Client: Which surface of the target does this antibody Fv cover? The target is a CAP domain-containing protein from Anaerolineae.

Target sequence: MKEDLLILSNWNNTFWKLAASIALALSFFLLHWSWLPITSSLVVQASPALPLSAATLRVSSVVTVYLPLVIKTSSPEEELRLLINAERVSRGLAPLAFDMLLAQAAEAHSQDMIDRDFFDHINPDGLDPGDRLDDVGYVWSNFGETLGAGYTTPEAMLNGWLNSSGHRNILLSSNFTEIGLGYVIGGDYGYYWTAVFATP

Starting design: VH: EVQLVESGGGLVQPGGSLRLSCAASGYTFTDYDINWVRQAPGKGLEWVGWIDPRYGLTTYAADFKRRFTFSLDTSKSTAYLQMNSLRAEDTAVYYCAKDSGGYWDSESALDVWGQGTLVTVSS VL: DIQMTQSPSSLSASVGDRVTITCSASQDSFKYLNWYQQKPGKAPKVLIYFADKLESGVPSRFSGSGSGTDFTLTISSLQPEDFATYYCQQKYGGLSTFGQGTKVEIK

The predicted pose of the binder on its target:
């Protein structure tokens, strides 16, 4: 069965000319706590935290009824999404929803920039962000991408993007409803960020 | 070759209004933010805010959000600062300044300034 | 709002002296801090951007250092034309804040 997907793109020269921002920054991870409720004599063993690269806190079912364990995990990617959304909300814009496929494309691109030693929206195979969204199976009507290298914390990355007209206009665009982020340590700049913005 | 020229300053009574102009030349006006900075006599620099000429996005320092408004005429490569409900403490030299950061560049500073225009708020 | 504290507020120095001016910020802006020189009756002129990058045409006796919240402007050998007021400017979250200024006077 052939998919009758009409891939509609609002081509804008601005999006195709996205340039990398170069800055030096130290890497930083934020870890948060989560706890399990203690509302009855049930001891609930926490499942692994949902897709955050964060510390896990184990609840042993052999221990008596001491305390709710709160496992709060916050990856650098999730922290950056929250900071971007705080900025958007402060300006009356709708927050961007997390999307796993956008995050997969974003992380893969950050890793690729490290592995093949480049910093560009177009990879060495000539593929742009839209091609990479197609490859992960995200059906889009609009997309944008911002990159950063050498920024060690979510706050530093956001500050770098907001201090650049082009990057902040992508971050603050009403044309996108979803976001995925990829933060990878390595490469010549030490720390790589990709944010992919899209609307289905 | 890159120049910014402020105009429109003068004497105004408290509670009055005044519109300042910043005429830009020698570069592509829509590629760089325009900042407004003021300096009261004998005092330091105070940032008022900026406008992004490509998108019209504005940001103001908290003290000015309610009384000051930025606008543009891109056909004239000119930025405007509308000042309302003026007070004696608004007496200052007002500068416009170009940010050196191109569309994608965050590592930037205010590289070109006008010579300033004096606003005096007095009875 | 971000608060910037420049130190000292003024200093007296002789030609040939090494001069150091500091800025401290209430918020960590990484390296988004610039330095400006202003002479009486003139608009400010940028010297250093992004904490430590020398603006084109600025003499190499000027240098900047620091990151995070604490930054330094150094003039390695003060010249007659360097007697001026110096300002730092922090860029944080799309906002800017100037320090209160440091006046460098002839001794």
């Amino acid at each position: 069965m052939k998919e009758d997907l009409l891939i509609l793109s609002n081509w804008n020269n601005t999006f195709w000319k996205l340039a990398a921002s170069i800055a030096l920054a130290l890497s930083f991870f934020l870890l948060h706590w989560s706890w399990l409720p203690i509302t009855s004599s049930l001891v609930v063993q926490a499942s692994p935290a949902l897709p955050l690269s964060a510390a896990t806190l184990r609840v042993s079912s052999v221990v008596t009824v001491y305390l709710p364990l709160v496992i709060k995990t916050s990856s650098p990617e999730e922290e950056l999404r929250l900071l971007i959304n705080a900025e958007r909300v402060s300006r009356g814009l709708a927050p961007l929803a997390f999307d796993m496929l956008l995050a997969q494309a974003a992380e893969a691109h950050s890793q690729d920039m490290i592995d093949r030693d480049f910093f560009d929206h177009i990879n060495p195979d000539g593929l742009d962000p839209g091609d990479r969204l197609d490859d992960v199976g995200y059906v889009w009507s609009n997309f944008g991408e911002t990159l950063g290298a050498g920024y060690t914390t979510p706050e530093a990355m956001l500050n770098g993007w907001l201090n650049s007209s082009g990057h902040r206009n992508i971050l603050l665009s009403s044309n996108f409803t979803e976001i995925g982020l990829g933060y990878v340590i390595g490469g010549d700049y030490g720390y790589y960020w990709t944010a992919v913005f899209a609307t289905p | 070759e890159v120049q910014l020229v402020e105009s429109g300053g003068g004497l105004v009574q408290p509670g009055g209004s005044l519109r300042l102009s910043c005429a830009a030349s020698g570069y592509t006006f829509t590629d760089y933010d325009i900042n407004w900075v003021r300096q009261a006599p004998g005092k330091g620099l105070e940032w008022v805010g900026w406008i992004d000429p490509r998108y019209g996005l504005t940001t103001y320092a908290a003290d000015f959000k309610r009384r000051f408004t930025f606008s543009l005429d891109t056909s004239k490569s000119t930025a405007y600062l509308q000042m309302n409900s003026l007070r004696a403490e608004d007496t200052a030299v007002y500068y416009c300044a170009k940010d050196s950061g191109g569309y994608w560049d965050s590592e930037s500073a205010l590289d070109v300034w006008g010579q300033g225009t004096l606003v005096t708020v007095s009875s | 709002d971000i608060q910037m504290t420049q130190s000292p507020s003024s200093l007296s120095a002789s030609v040939g002296d090494r001069v150091t001016i500091t800025c401290s910020a209430s918020q960590d802006s990484f390296k988004y801090l610039n330095w400006y020189q202003q002479k009486p009756g003139k608009a400010p002129k940028v010297l250093i951007y992004f904490a430590d990058k020398l603006e084109s045409g600025v003499p190499s006796r000027f240098s900047g250092s620091g990151s995070g919240t604490d930054f330094t402007l150094t003039i390695s050998s003060l010249q007659p034309e360097d007697f001026a007021t110096y300002y730092c400017q922090q860029k944080y979250g799309g906002l800017s804040t100037f320090g209160q200024g440091t006046k460098v006077e002839i001794k």

Consultant: Mainly a largely helical stretch from N159 to N169, along with Y151 and R91. Target residues have no prefix, while H: and L: mark the binder's heavy and light chains, each numbered sequentially. All structures and outcomes here come from computational prediction, not from measurement.

Client: In CDR-L3, the backbone of L:G93 hydrogen-bonds to N159. What does L:G93T do?

Consultant: Predicted binding is essentially unchanged, so glycine stays. Threonine keeps that bond and rests against L162, the pose shifts, and the L:G94 backbone bonds to N163, all without evident net benefit.

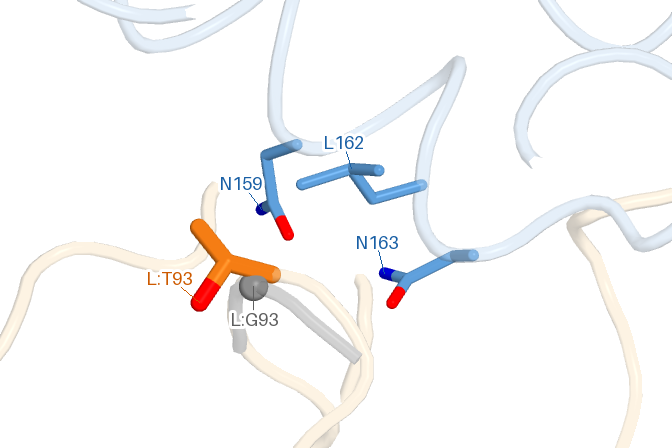
L:G93T near N159, L162 and N163, with the old binder laid onto the new pose; close-ups show the old side chain gray, the new one orange and target residues blue. Each close-up shows one of several predicted models, with close polar atoms joined by dashes; a bond that most other predictions lack is treated as absent in the text.

Client: H:D33 in CDR-H1 forms a salt bridge with R168. What about H:D33Y?

Consultant: It is expected to hurt badly. The variant cannot be placed reliably, so its contacts are unknown. Losing the negative charge beside R168 is the likely cause.

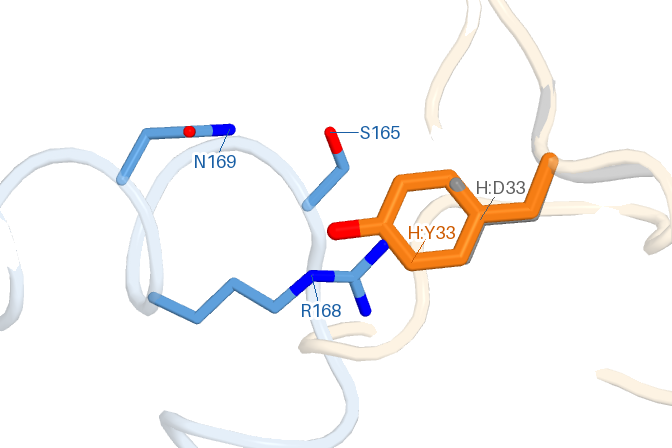
H:D33Y laid onto the earlier pose, near S165, R168 and N169.

Client: And H:D33H, putting histidine in place of that salt-bridging aspartate?

Consultant: Predicted binding is greatly reduced, with no dependable pose. Histidine can hydrogen-bond, but presumably cannot stand in for a carboxylate. H:D33 stays.

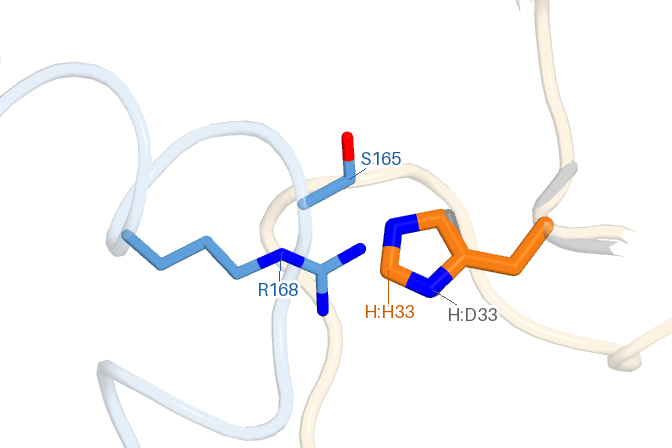
H:D33H laid onto the earlier pose, beside S165 and R168.

Client: In CDR-H2, H:Y55 lies against N169. How does H:Y55T fare?

Consultant: Predicted binding is improved, and this becomes the working design. Threonine only grazes N169. Backbone hydrogen bonds appear from H:Y103 to S165 and from L:G94 to N163, while H:D52 loses its bond to S165 and L:Y32 its packing with N159. A smaller side chain may let the surrounding loops settle better.

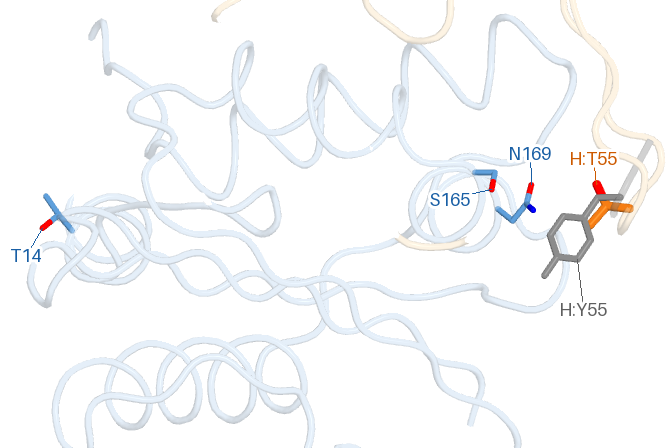
H:Y55T with T14, S165 and N169.

Client: L:F30 in CDR-L1 just brushes Y151. What happens with L:F30D?

Consultant: The mutation is expected to help, and it joins the working design. Aspartate contacts M1, while H:W104 loses contact with H167 and I170. Perhaps a small charged group suits this edge better than a hydrophobic ring with little to bury against.

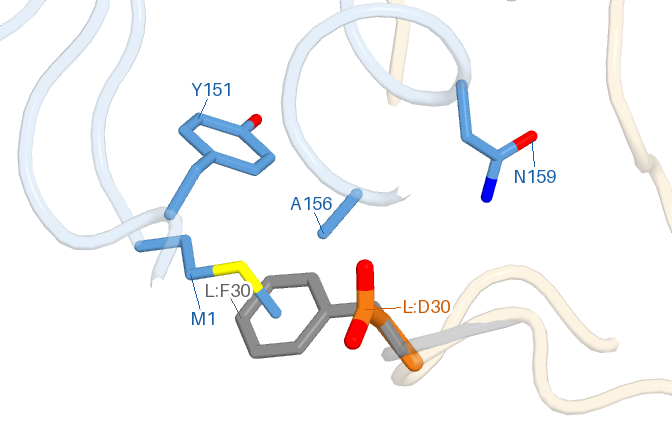
L:F30D with M1, Y151, A156 and N159.

Client: With L:D30 now against M1, what does L:D30Y give?

Consultant: Reduced predicted binding, so aspartate remains. Tyrosine also touches M1, so that contact does not explain the difference. Both aromatic residues trail aspartate, suggesting a preference for small size or negative charge.

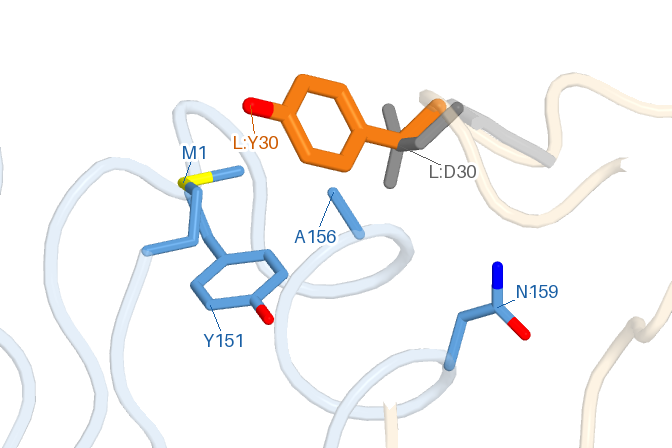
L:D30Y with M1, Y151, A156 and N159.

Client: H:W50 in CDR-H2 rests against R168. What about H:W50Y?

Consultant: That is expected to hurt, and tryptophan is kept. Tyrosine still meets R168 and adds a hydrogen bond to it, and H:W104 regains H167 and I170. However, the bonds from H:T58 to R91 and from H:S106 to E3 disappear, as does the L:D30 contact with M1. The broader tryptophan ring may support the arginine and its surroundings better.

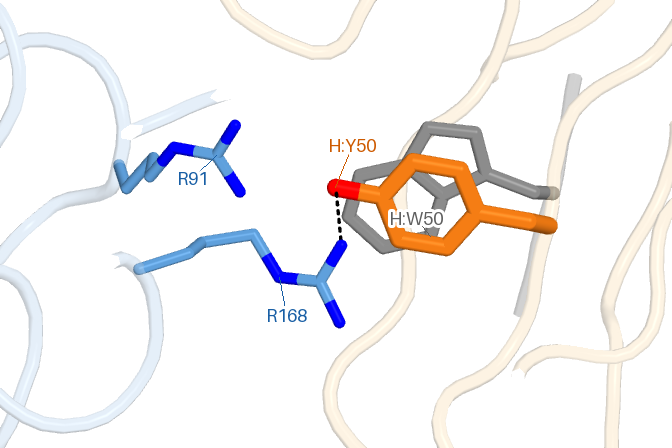
H:W50Y beside R91 and R168.

Client: Back at L:G93, with its backbone bond to N159, how does L:G93N do?

Consultant: It improves predicted binding and enters the working design. Its backbone bonds to N159 and N163, while its side chain bonds to the N159 backbone and lies against L162. The L:D30 contact with M1 is lost, along with bonds from H:S106 and L:Y32 to E3. Since threonine also reaches L162 without benefit, the added hydrogen bonding is the likelier explanation.

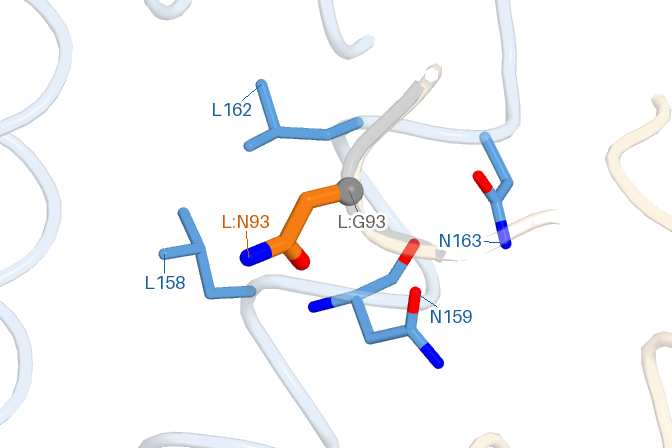
L:G93N with L158, L162, N159 and N163.

Client: H:D33Q puts an amide where aspartate pairs with R168. What follows?

Consultant: A large reduction in predicted binding, and no trustworthy pose. Tyrosine, histidine and glutamine differ in shape but all lack the negative charge, which points to the salt bridge as the feature that matters.

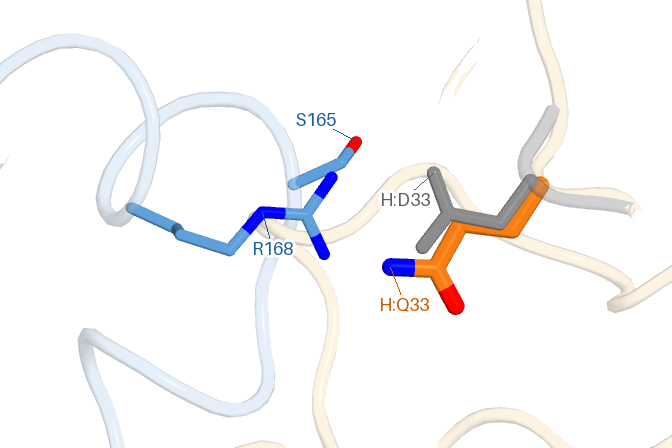
H:D33Q laid onto the earlier pose, beside S165 and R168.

Client: L:Y32 in CDR-L1 hydrogen-bonds to Y151 and covers G160. What does L:Y32S do?

Consultant: Predicted binding is reduced, so tyrosine stays. Serine bonds to N159 instead. L:S29 switches to a backbone bond with N159, L:Y92 loses its packing there, and H:Y103 gains bonds to S165 and N169. Serine is probably too short to reach Y151 or cover the surface at G160.

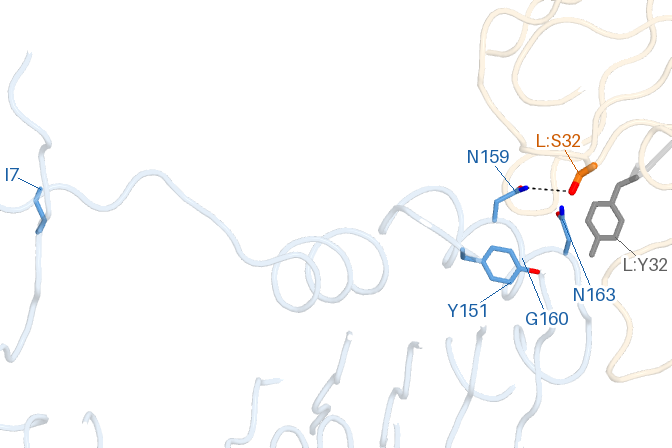
L:Y32S with I7, Y151, N159, G160 and N163.

Client: L:K91 in CDR-L3 lies along N163 and bonds to it through the backbone. And L:K91T?

Consultant: It is expected to hurt severely, and lysine is retained. Threonine keeps the backbone bond but loses the packing. L:S29 also loses its bond to N159 and L:Y32 its contact with G160, although H:Y103 gains bonds to S165 and N169. Lysine's long side chain may brace the light-chain loops against the helix, and its charge could matter too.

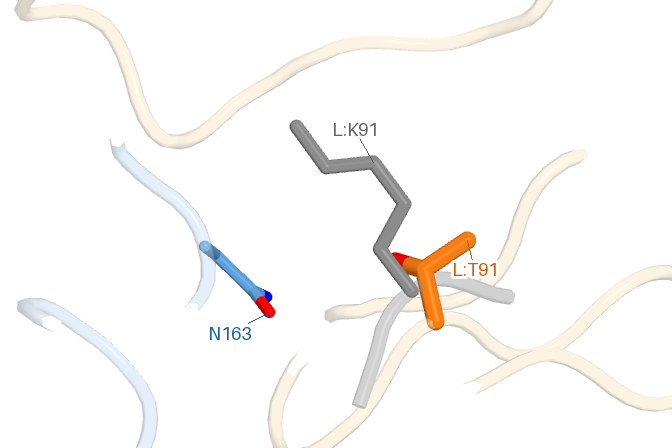
L:K91T beside N163.

Client: H:E107 in CDR-H3 has no consistent contact with the target. What about H:E107Q?

Consultant: Predicted binding stays about level, and the mutation is not carried forward. Glutamine skims E3, H:Y103 adds bonds to S165 and N169, and L:Y32 meets N163. The position seems too peripheral for its charge to count for much.

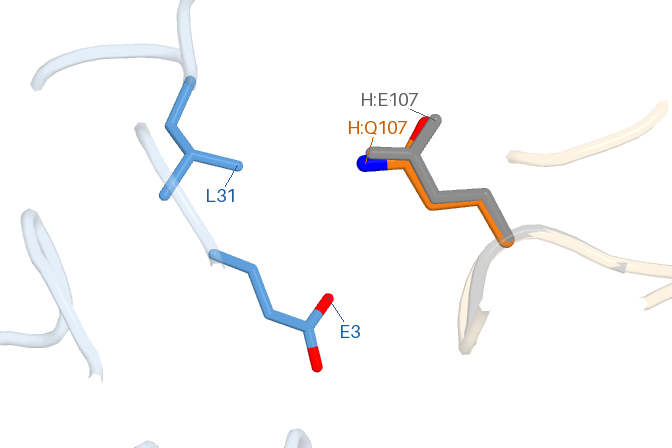
H:E107Q near E3 and L31, with the old binder laid onto the new pose.

Client: In the same loop, H:S106 sits against N163 and S164. How does H:S106H fare?

Consultant: It is expected to make little difference, so serine stays. Histidine bonds to the L5 backbone and touches L5, I7 and S164, but leaves N163. Meanwhile H:Y103 engages N169 and L:Y32 meets N163. The new contacts may merely offset the cost of fitting a larger residue.

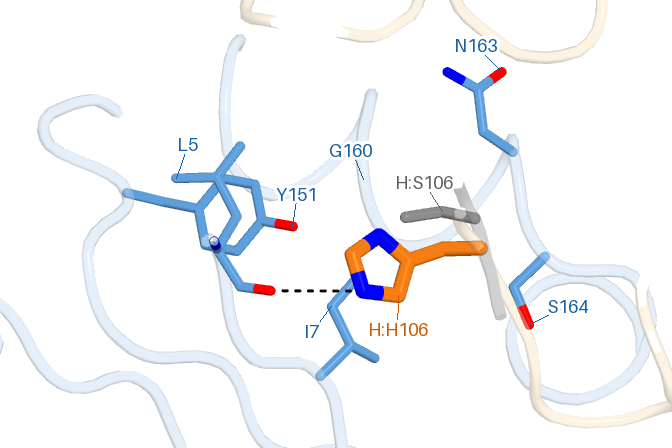
H:S106H with L5, I7, Y151, G160, N163 and S164.

Client: What if L:Y32E replaces the tyrosine that meets Y151 and G160?

Consultant: Predicted binding is sharply reduced, and the variant is dropped. Its pose is too uncertain to read contacts from. Plausibly, glutamate gives up the ring's packing and brings a charge that is costly to bury.

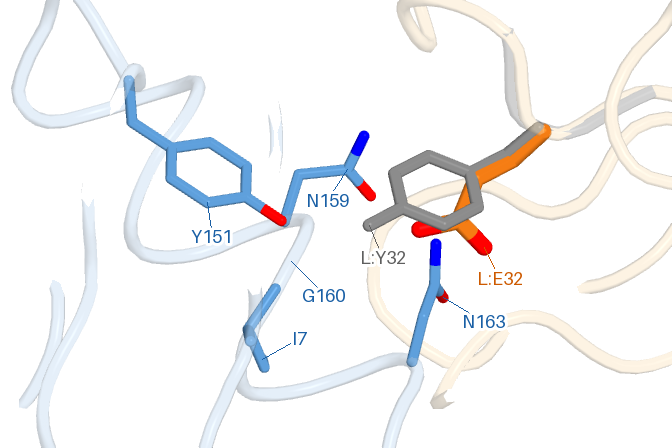
L:Y32E laid onto the earlier pose, near I7, Y151, N159, G160 and N163.

Client: And the shorter acid, L:Y32D, at that same contact with Y151 and G160?

Consultant: It is expected to hurt, though less than glutamate, so tyrosine remains. Aspartate bonds to N159 and N163, while L:S29 and L:Y92 lose their contacts with N159. As with serine, new polar bonds apparently cannot replace the ring's reach and packing.

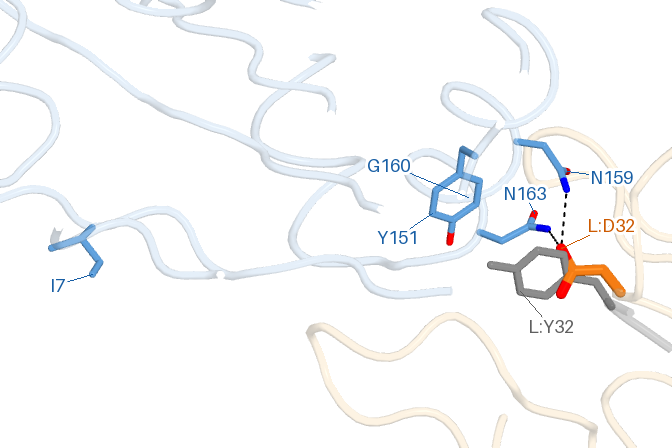
L:Y32D with I7, Y151, N159, G160 and N163.

Client: H:D105 in CDR-H3 makes only glancing contact with N163 and S164. What does H:D105Q change?

Consultant: Predicted binding is about the same, and the working design stands. Glutamine touches those residues just as lightly, and L:Y32 gains contact with N163. This side chain probably contributes little to the interface.

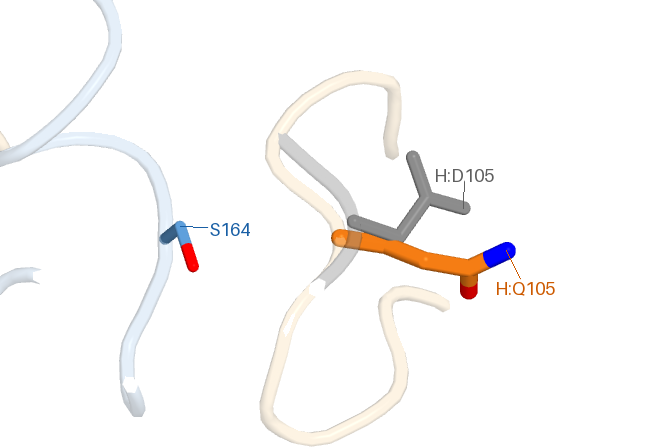
H:D105Q beside S164.

Client: Which design comes out best overall?

Consultant: The one carrying H:Y55T + L:F30D + L:G93N. Its predicted binding is greatly improved over the start, and its interface is modelled with confidence.

Final design: VH: EVQLVESGGGLVQPGGSLRLSCAASGYTFTDYDINWVRQAPGKGLEWVGWIDPRTGLTTYAADFKRRFTFSLDTSKSTAYLQMNSLRAEDTAVYYCAKDSGGYWDSESALDVWGQGTLVTVSS VL: DIQMTQSPSSLSASVGDRVTITCSASQDSDKYLNWYQQKPGKAPKVLIYFADKLESGVPSRFSGSGSGTDFTLTISSLQPEDFATYYCQQKYNGLSTFGQGTKVEIK

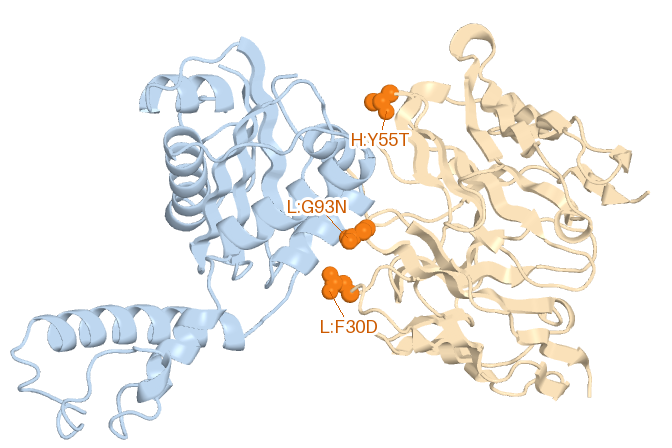
The whole final complex, with the target pale blue, the binder pale orange and the side chains that differ from the start as orange spheres.

Client: So what does this target want from a binder?

Consultant: The predictions favor an acidic and aromatic setting for R168: salt bridges from H:D33 and H:D52, with H:W50 and H:L57 alongside. H:T58 and H:T59 bond to R91, and the H:Y103 backbone bonds to S164 and G166. Of these positions, only H:D33 and H:W50 are probed by mutation.

On the light chain, they favor tyrosine at L:32 for Y151 and G160, the long lysine at L:91 against N163, and asparagine at L:93 to bond with the N159 backbone. Smaller polar residues do better than the aromatics tried at H:55 and L:30, where threonine and aspartate respectively are preferred. H:105, H:106 and H:107 tolerate the mutations tried, without gain.

They argue against removing the charge at H:33, shrinking H:W50 or L:K91, and trading the L:Y32 ring for a small or acidic side chain. An extra hydrogen bond alone is a poor guide, since several variants gain one while predicted binding falls.